User: The target is a CinA C-terminal domain-containing protein.

Target sequence: MMQSSRDSIRKMILEEIGASALEGTPSTFLGSIVTGVALAVGESELNYLGASRQVTPEMVRVRVGAFTSGTVTTIDAVHSLTSGSTDVTTRIHRRGDLERLEISGGAPSLGVDDTTEWPGRFTVRALYRDGLELIIPMSEANTAHKRSSVWTIFNALREDLAAR

Starting minibinder: SPNLNPEEQVELQETMEDFYEYYWEAMDEVKNDGAIQAVVEAFLARFKAAETIAKKKRVTEEFRKWLERVKQ

The predicted pose of the binder on its target:
């Protein structure tokens, strides 16, 4: 059970950021990020996971946003390629603290591109009471599966606002 | 190499993704077995030393086959 869940979380993160993005980092860097998500999710179903990366000659940064029915978890992880140090911060917040959704992008009103189904590519900014801000998707949604996942979590977040 | 055409750049990127997916899977499966970890690191060294996409693909396929055997 726990190994299977950690395997799933690892694969989801790597699909989001690209497996080669972590080249040069110790396996404990990815391991700590996966552990943070697993601890935050616990026995709950993981409804959505997004991740982004920033890679420079000096460091690798990974950010994760993970949603269950009741929680939003953020991870901000940095590995220094020069010092070898790692810093991982995990924050767990309540889904019910959502204050506002901001949407940008989406299908053009003229509908001239028939190769991308409505609603197309869009970005959701979720703003929470304590000042937490999360951008969905956190990395480019370049497959139909990723776009479907964005649509699904957006609908759930819209319901969160309606339930207030 | 920086002299790859766009098609070769895509092929290299796909090969990199395949190898590192196996690499991270293998490191998660190691379970404190130092001999297995040494084999994984040897595959990484061979992958980095492979200077062509064809050589990198060969190393990656050997790694995939090895990992399948370890997981049995």
């Amino acid at each position: 059970m726990m190994q299977s869940s950690r395997d799933s979380i690892r694969k989801m993160i790597l699909e989001e950021i690209g497996a080669s993005a972590l080249e040069g980092t110790p396996s404990t860097f990815l391991g700590s990020i996966v552990t943070g998500v697993a601890l935050a999710v616990g026995e709950s179903e993981l409804n959505y996971l997004g991740a982004s990366r920033q890679v420079t000659p000096e460091m690798v940064r990974v950010r994760v946003g993970a949603f269950t029915s009741g929680t939003v978890t953020t991870i901000d992880a940095v590995h220094s390629l020069t010092s070898g140090s790692t810093d991982v911060t995990t924050r767990i917040h309540r889904r019910g603290d959502l204050e506002r959704l901001e949407i940008s992008g989406g299908a053009p009103s003229l509908g001239v591109d028939d190769t991308t189904e409505w609603p197309g590519r869009f970005t959701v900014r979720a703003l929470y009471r304590d000042g937490l801000e999360l951008i969905i998707p956190m990395s480019e949604a370049n497959t139909a599966h990723k776009r479907s996942s964005v649509w699904t979590i957006f609908n759930a977040l819209r319901e969160d606002l309606a339930a207030r | 190499s920086p002299n790859l055409n766009p098609e070769e750049q895509v092929e290299l990127q796909e090969t990199m993704e395949d190898f590192y997916e196996y690499y991270w899977e293998a490191m998660d499966e190691v379970k404190n077995d130092g001999a297995i970890q040494a084999v994984v690191e040897a595959f990484l060294a061979r992958f980095k030393a492979a200077e062509t996409i064809a050589k990198k693909k060969r190393v990656t396929e050997e790694f995939r086959k090895w990992l399948e055997r370890v997981k049995q």

Expert: All structures and binding effects here are computed predictions, not measurements.

User: Does changing the binder's glutamate 21 to methionine reduce binding?

Expert: No, predicted binding increases. On the binder's first helix, Glu21 only grazes target Ala19, whereas Met21 rests against target Leu14, Glu15 and Ala19. A flexible, nonpolar chain probably suits this partly hydrophobic patch better than an acid. This mutant becomes the working design.

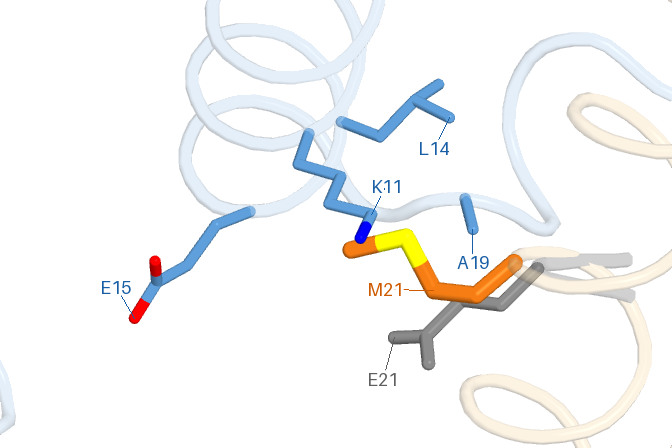
Glutamate 21 to methionine (old side chain gray, new orange), with target Lys11, Leu14, Glu15 and Ala19 in blue. These views use one predicted model apiece and draw its polar contacts as dashes; the text counts only contacts that most of the models share.

User: Identify the impact of methionine 21 to serine plus lysine 48 to tyrosine.

Expert: Predicted binding falls sharply, and no reliable pose emerges. Serine is probably too small to replace Met21, and tyrosine cannot keep the salt bridge between Lys48, on the binder's second helix, and target Glu23. Either loss could be responsible.

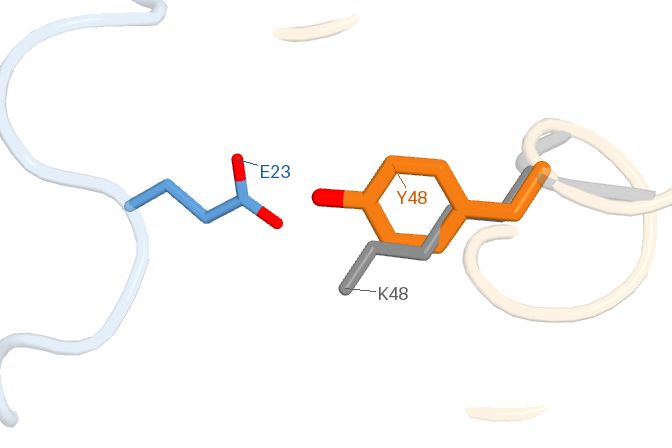
Lysine 48 to tyrosine, overlaid on the earlier pose beside target Glu23.

User: Does binding survive isoleucine 36 to lysine and leucine 44 to glutamine intact?

Expert: Yes, and it is predicted to improve, so both second-helix substitutions join the working design. Position 36 has no lasting target contact before or after, Gln44 newly brushes target Glu23, and binder Lys31 nears the like-charged target Arg6. These contacts do not explain the gain.

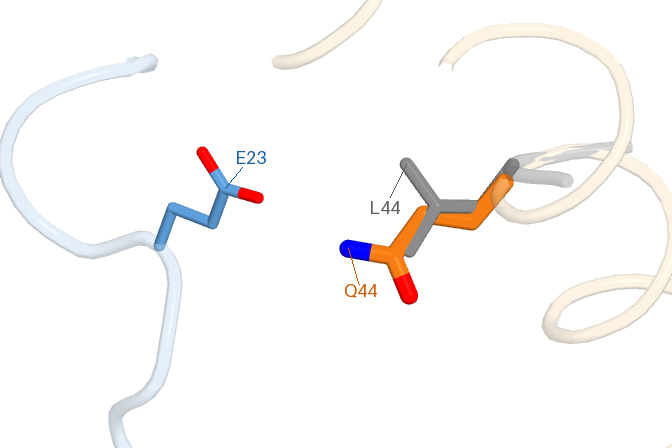
Leucine 44 to glutamine, with target Glu23.

User: Is the glutamate 25 to lysine mutant predicted to be the better binder?

Expert: No, it is predicted to be far worse, with no dependable pose. Glu25, on the binder's first helix, lies against target Arg10, which would likely repel a positive lysine.

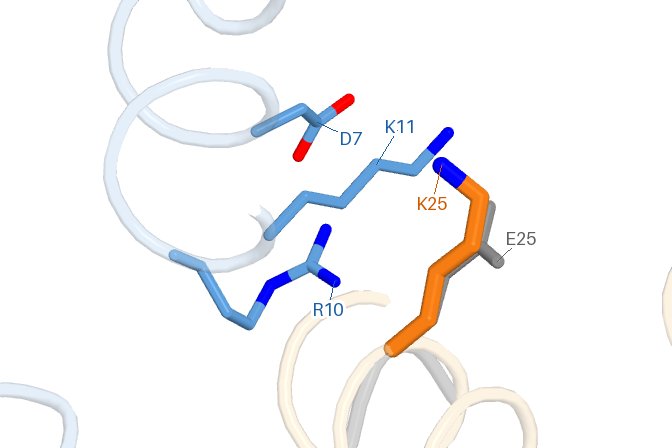
Glutamate 25 to lysine, overlaid on the earlier pose near target Asp7, Arg10 and Lys11.

User: Is methionine 21 to leucine with methionine 27 to threonine worse than the working design?

Expert: Yes, modelled binding is worse. Leu21 keeps target Leu14 and Ala19 but misses target Lys11, which Met21 reaches in the working design. On the same helix, Thr27 meets target Ser27 as Met27 does. Leucine's shorter reach may matter, though neither substitution is isolated.

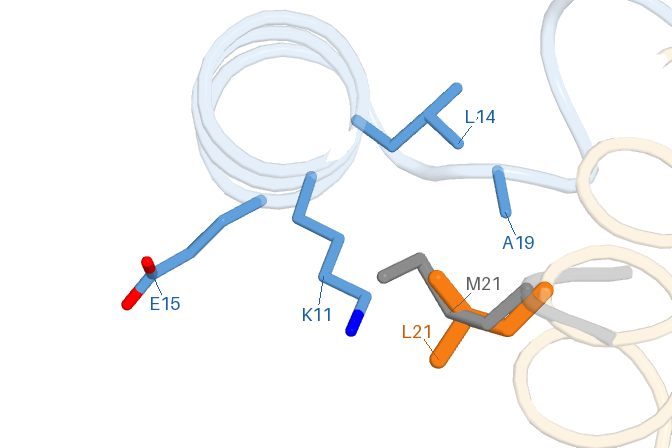
Methionine 21 to leucine, with target Lys11, Leu14, Glu15 and Ala19.

User: Does methionine 27 to alanine plus lysine 31 to glutamine reduce binding?

Expert: No, predicted binding holds, and the working design stays. Ala27 hardly reaches target Ser27, while Gln31, in a binder loop, removes a positive charge near target Arg6. Elsewhere, binder Gln13 gains a hydrogen bond to target Ser20, and binder Glu25 nears the like-charged target Asp7. Small gains and losses may cancel.

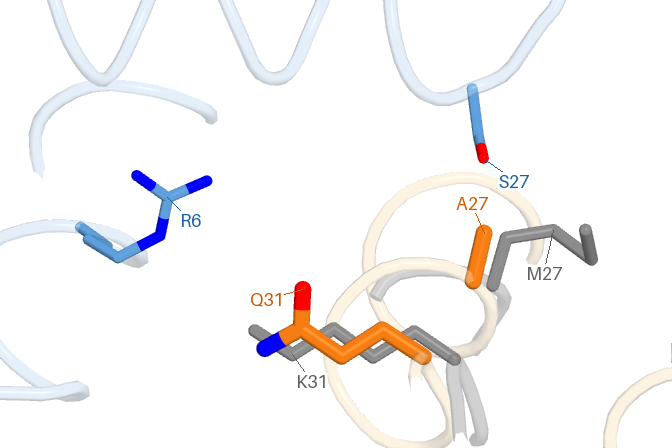
Methionine 27 to alanine and lysine 31 to glutamine, with target Arg6 and Ser27.

User: What is the impact of methionine 21 to tyrosine?

Expert: Computed binding strength decreases. Tyr21 contacts target Leu14 and Ala19 and hydrogen-bonds to the target backbone at Leu14 and Glu15, but loses target Lys11. The rigid ring apparently fits less well despite its new bonds.

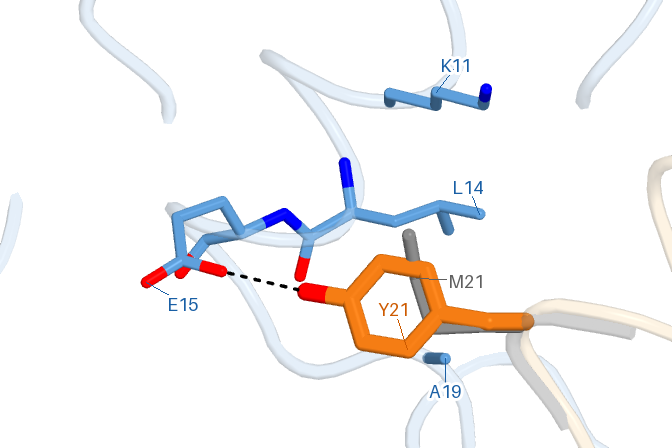
Methionine 21 to tyrosine, with target Lys11, Leu14, Glu15 and Ala19.

User: Does binding survive glutamate 25 to aspartate with glutamine 44 to tyrosine?

Expert: No, it is predicted to weaken greatly. Asp25 turns packing against target Arg10 into a salt bridge, and Tyr44 turns a faint contact with target Glu23 into a hydrogen bond. However, binder Lys48 loses its salt bridge to that glutamate, and binder Met27 leaves target Ser27. Tyrosine may displace the lysine, but the pair leaves the cause uncertain.

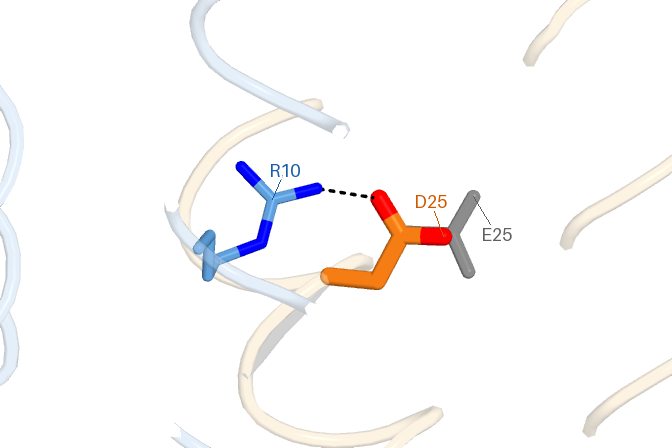
Glutamate 25 to aspartate, with target Arg10.

User: Is the methionine 21 to alanine mutant the better binder?

Expert: No, it is predicted to be much worse. Met21 spans target Lys11, Leu14 and Ala19, while alanine merely skims the last. This lone substitution suggests that covering the patch matters greatly.

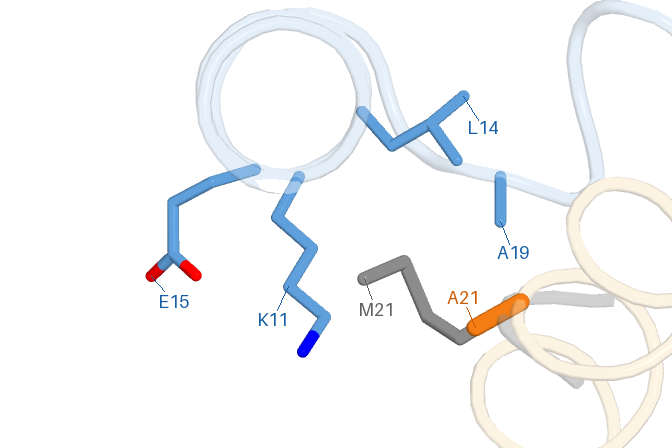
Methionine 21 to alanine, with target Lys11, Leu14, Glu15 and Ala19.

User: Is alanine 38 to glutamate plus arginine 64 to lysine worse than the working design?

Expert: No, their predicted binding is comparable. These positions, on the binder's second and third helices, make no persistent target contact in either version. Neither substitution is kept.

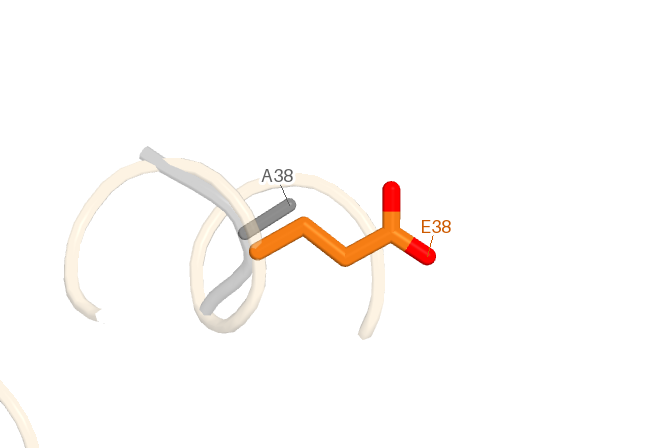
Alanine 38 to glutamate, with no target residue close enough to draw.

User: Does tyrosine 20 to glutamate reduce binding?

Expert: Yes, predicted binding drops steeply, leaving no trustworthy pose. Tyr20, on the binder's first helix, lies across target Ala19, Ser20 and Glu23 and hydrogen-bonds to that Glu23. Glutamate removes the ring and probably sets one negative charge against another.

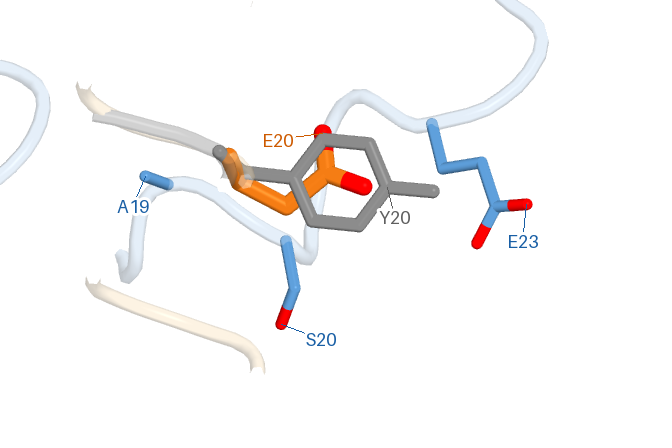
Tyrosine 20 to glutamate, overlaid on the earlier pose near target Ala19, Ser20 and Glu23.

User: Identify the impact of glutamate 17 to isoleucine with aspartate 28 to asparagine.

Expert: Expected binding decreases greatly, and the mutant cannot be placed reliably. On the binder's first helix, Glu17 hydrogen-bonds to the backbone of target Ala19 and Ser20 and to that serine's hydroxyl, which isoleucine's side chain cannot do. That is a plausible cause, although altering Asp28, which bonds to target Gln3 near target Asp7, may contribute.

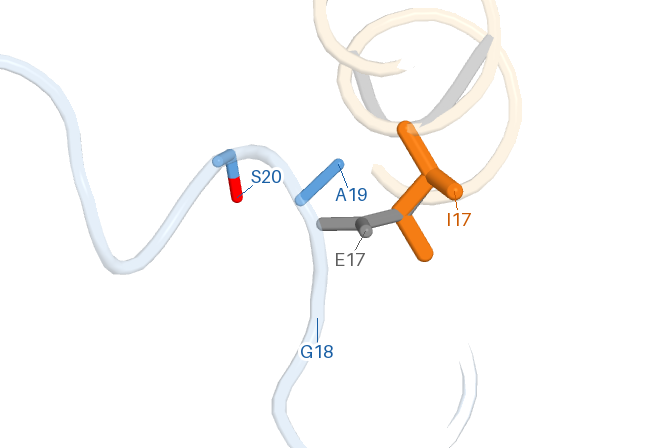
Glutamate 17 to isoleucine, overlaid on the earlier pose near target Gly18, Ala19 and Ser20.

User: Does binding survive methionine 21 to tryptophan and glutamine 44 to tyrosine intact?

Expert: No, modelled binding weakens. Trp21 retains target Lys11 and Leu14 but gives up Ala19. Tyr44, like Gln44, only brushes target Glu23, and binder Lys48 again loses its salt bridge. Either substitution could carry the cost.

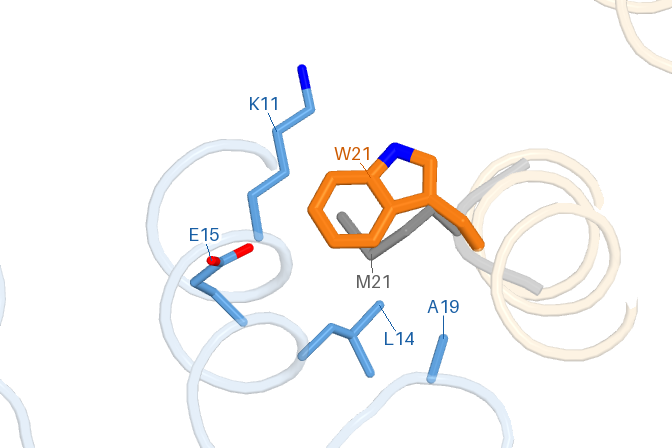
Methionine 21 to tryptophan, with target Lys11, Leu14, Glu15 and Ala19.

User: Does methionine 16 to isoleucine plus glutamate 25 to aspartate make a better binder?

Expert: No, it is predicted to be comparable and is not kept. On the binder's first helix, position 16 grazes target Ser20 either way, and Asp25 again forms a salt bridge with target Arg10. Aspartate seems tolerable here, so its earlier poor showing with Tyr44 probably reflects the tyrosine or the combination.

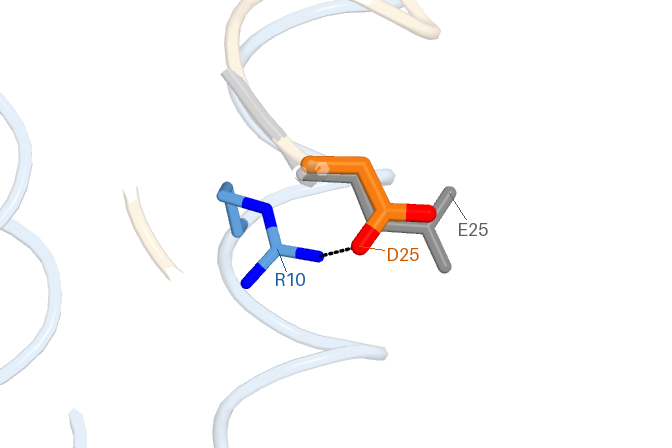
Glutamate 25 to aspartate, beside target Arg10.

User: Is glutamate 17 to asparagine with glutamate 25 to aspartate worse than the working design?

Expert: Yes, far worse in the prediction. Of Glu17's hydrogen bonds, Asn17 keeps only that to target Ala19. The binder shifts, Asp25 loses hold of target Arg10, and Met21 leaves target Lys11. Since Asp25 can be tolerated, asparagine is the likelier cause.

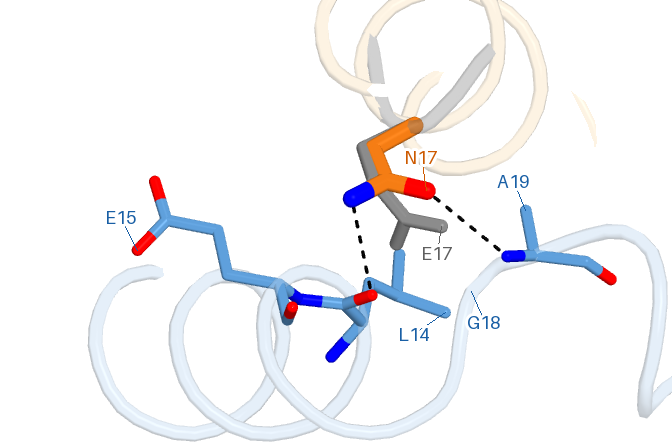
Glutamate 17 to asparagine, with the old binder overlaid on the new pose near target Leu14, Glu15, Gly18 and Ala19.

User: Does glutamate 17 to aspartate reduce binding?

Expert: No, predicted binding increases, and Asp17 enters the working design. It no longer presses against target Ala19 but keeps the contact with target Gly18 and the hydrogen bonds to Ala19 and Ser20. Binder Gln13 also bonds to that serine. The shorter acid may seat the helix more favorably.

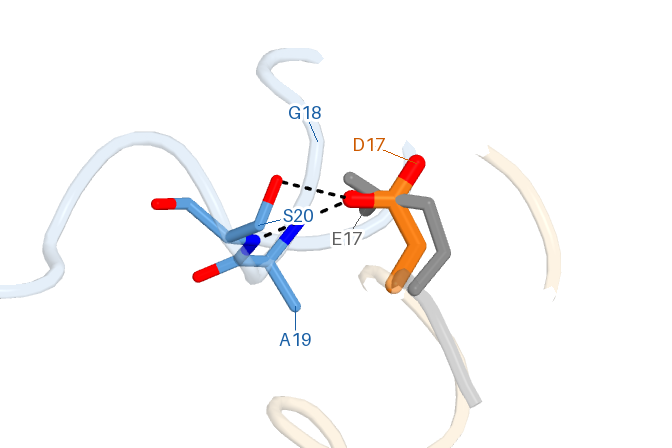
Glutamate 17 to aspartate, with target Gly18, Ala19 and Ser20.

User: How does tryptophan 24 to glutamine affect binding strength?

Expert: Computed binding falls sharply. Trp24, on the binder's first helix, nestles among target Leu14, Leu22, Ser27 and Leu30 and hydrogen-bonds to the backbone of target Ala19. Glutamine retains only Leu30, the pose moves, and binder Met21 loses target Lys11. The large ring probably anchors the binder among these leucines.

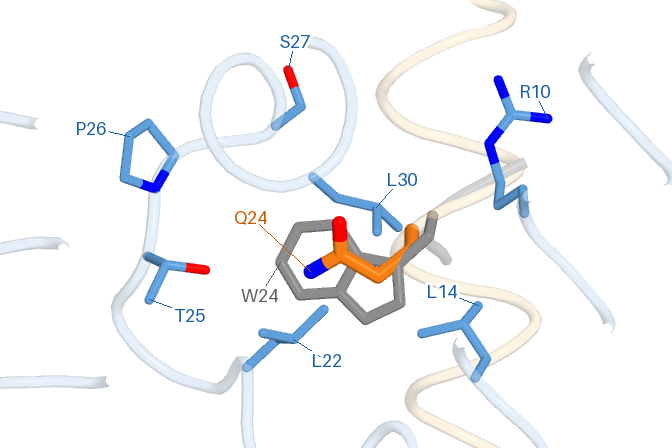
Tryptophan 24 to glutamine, with target residues including Leu14, Leu22, Ser27 and Leu30.

User: Does binding survive tryptophan 24 to glutamate intact?

Expert: No, it is predicted to weaken severely, with no credible pose. Glutamate lacks the ring that fits among the target's leucines, and burying a charge there is likely costly.

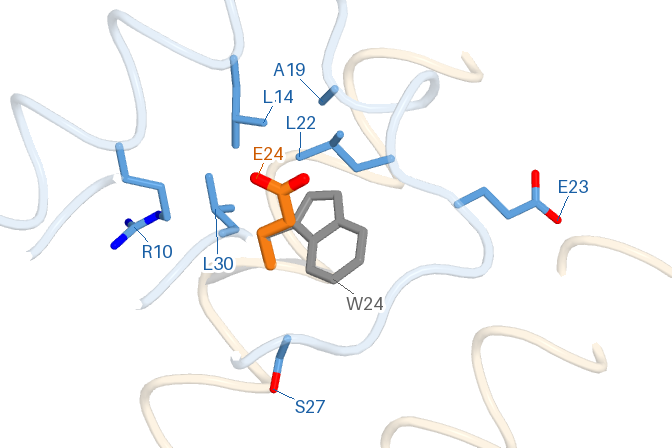
Tryptophan 24 to glutamate, overlaid on the earlier pose near target Leu14, Ala19, Leu22, Ser27 and Leu30.

User: Which design is best overall, and what does this target want?

Expert: The best combines glutamate 17 to aspartate, glutamate 21 to methionine, isoleucine 36 to lysine and leucine 44 to glutamine. It is predicted to bind far better than the start.

Final sequence: SPNLNPEEQVELQETMDDFYMYYWEAMDEVKNDGAKQAVVEAFQARFKAAETIAKKKRVTEEFRKWLERVKQ

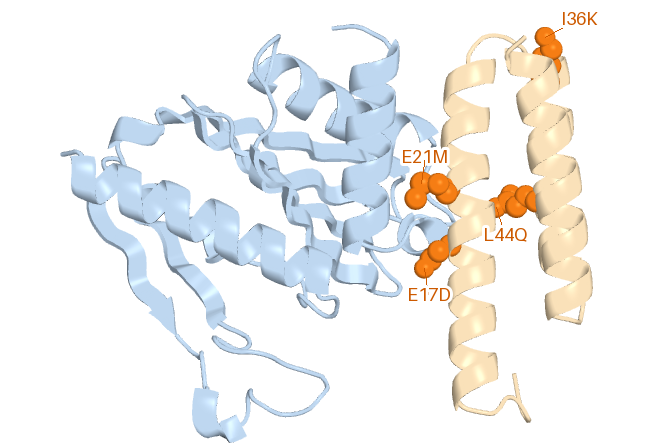
The final complex, with the target pale blue, the binder pale orange and side chains that differ from the start as orange spheres.

The predictions favor an interface carried by the binder's first helix. Position 17 suits an acid, preferably aspartate, that accepts hydrogen bonds from target Ala19 and Ser20. Tyr20 offers a ring for packing and a hydroxyl for target Glu23. Position 21 suits long, flexible methionine across target Lys11, Leu14 and Ala19, and Trp24 supplies aromatic bulk for the target's leucines. An acid at position 25 beside target Arg10, and Lys48 paired with target Glu23, appear to support this core.

They disfavor alanine or tyrosine at binder position 21, glutamate at 20, glutamine or glutamate at 24, and lysine at 25. Neutral residues at 17, serine, leucine or tryptophan at 21, and tyrosine at 44 or 48 also look unfavorable, though that evidence comes only from paired substitutions.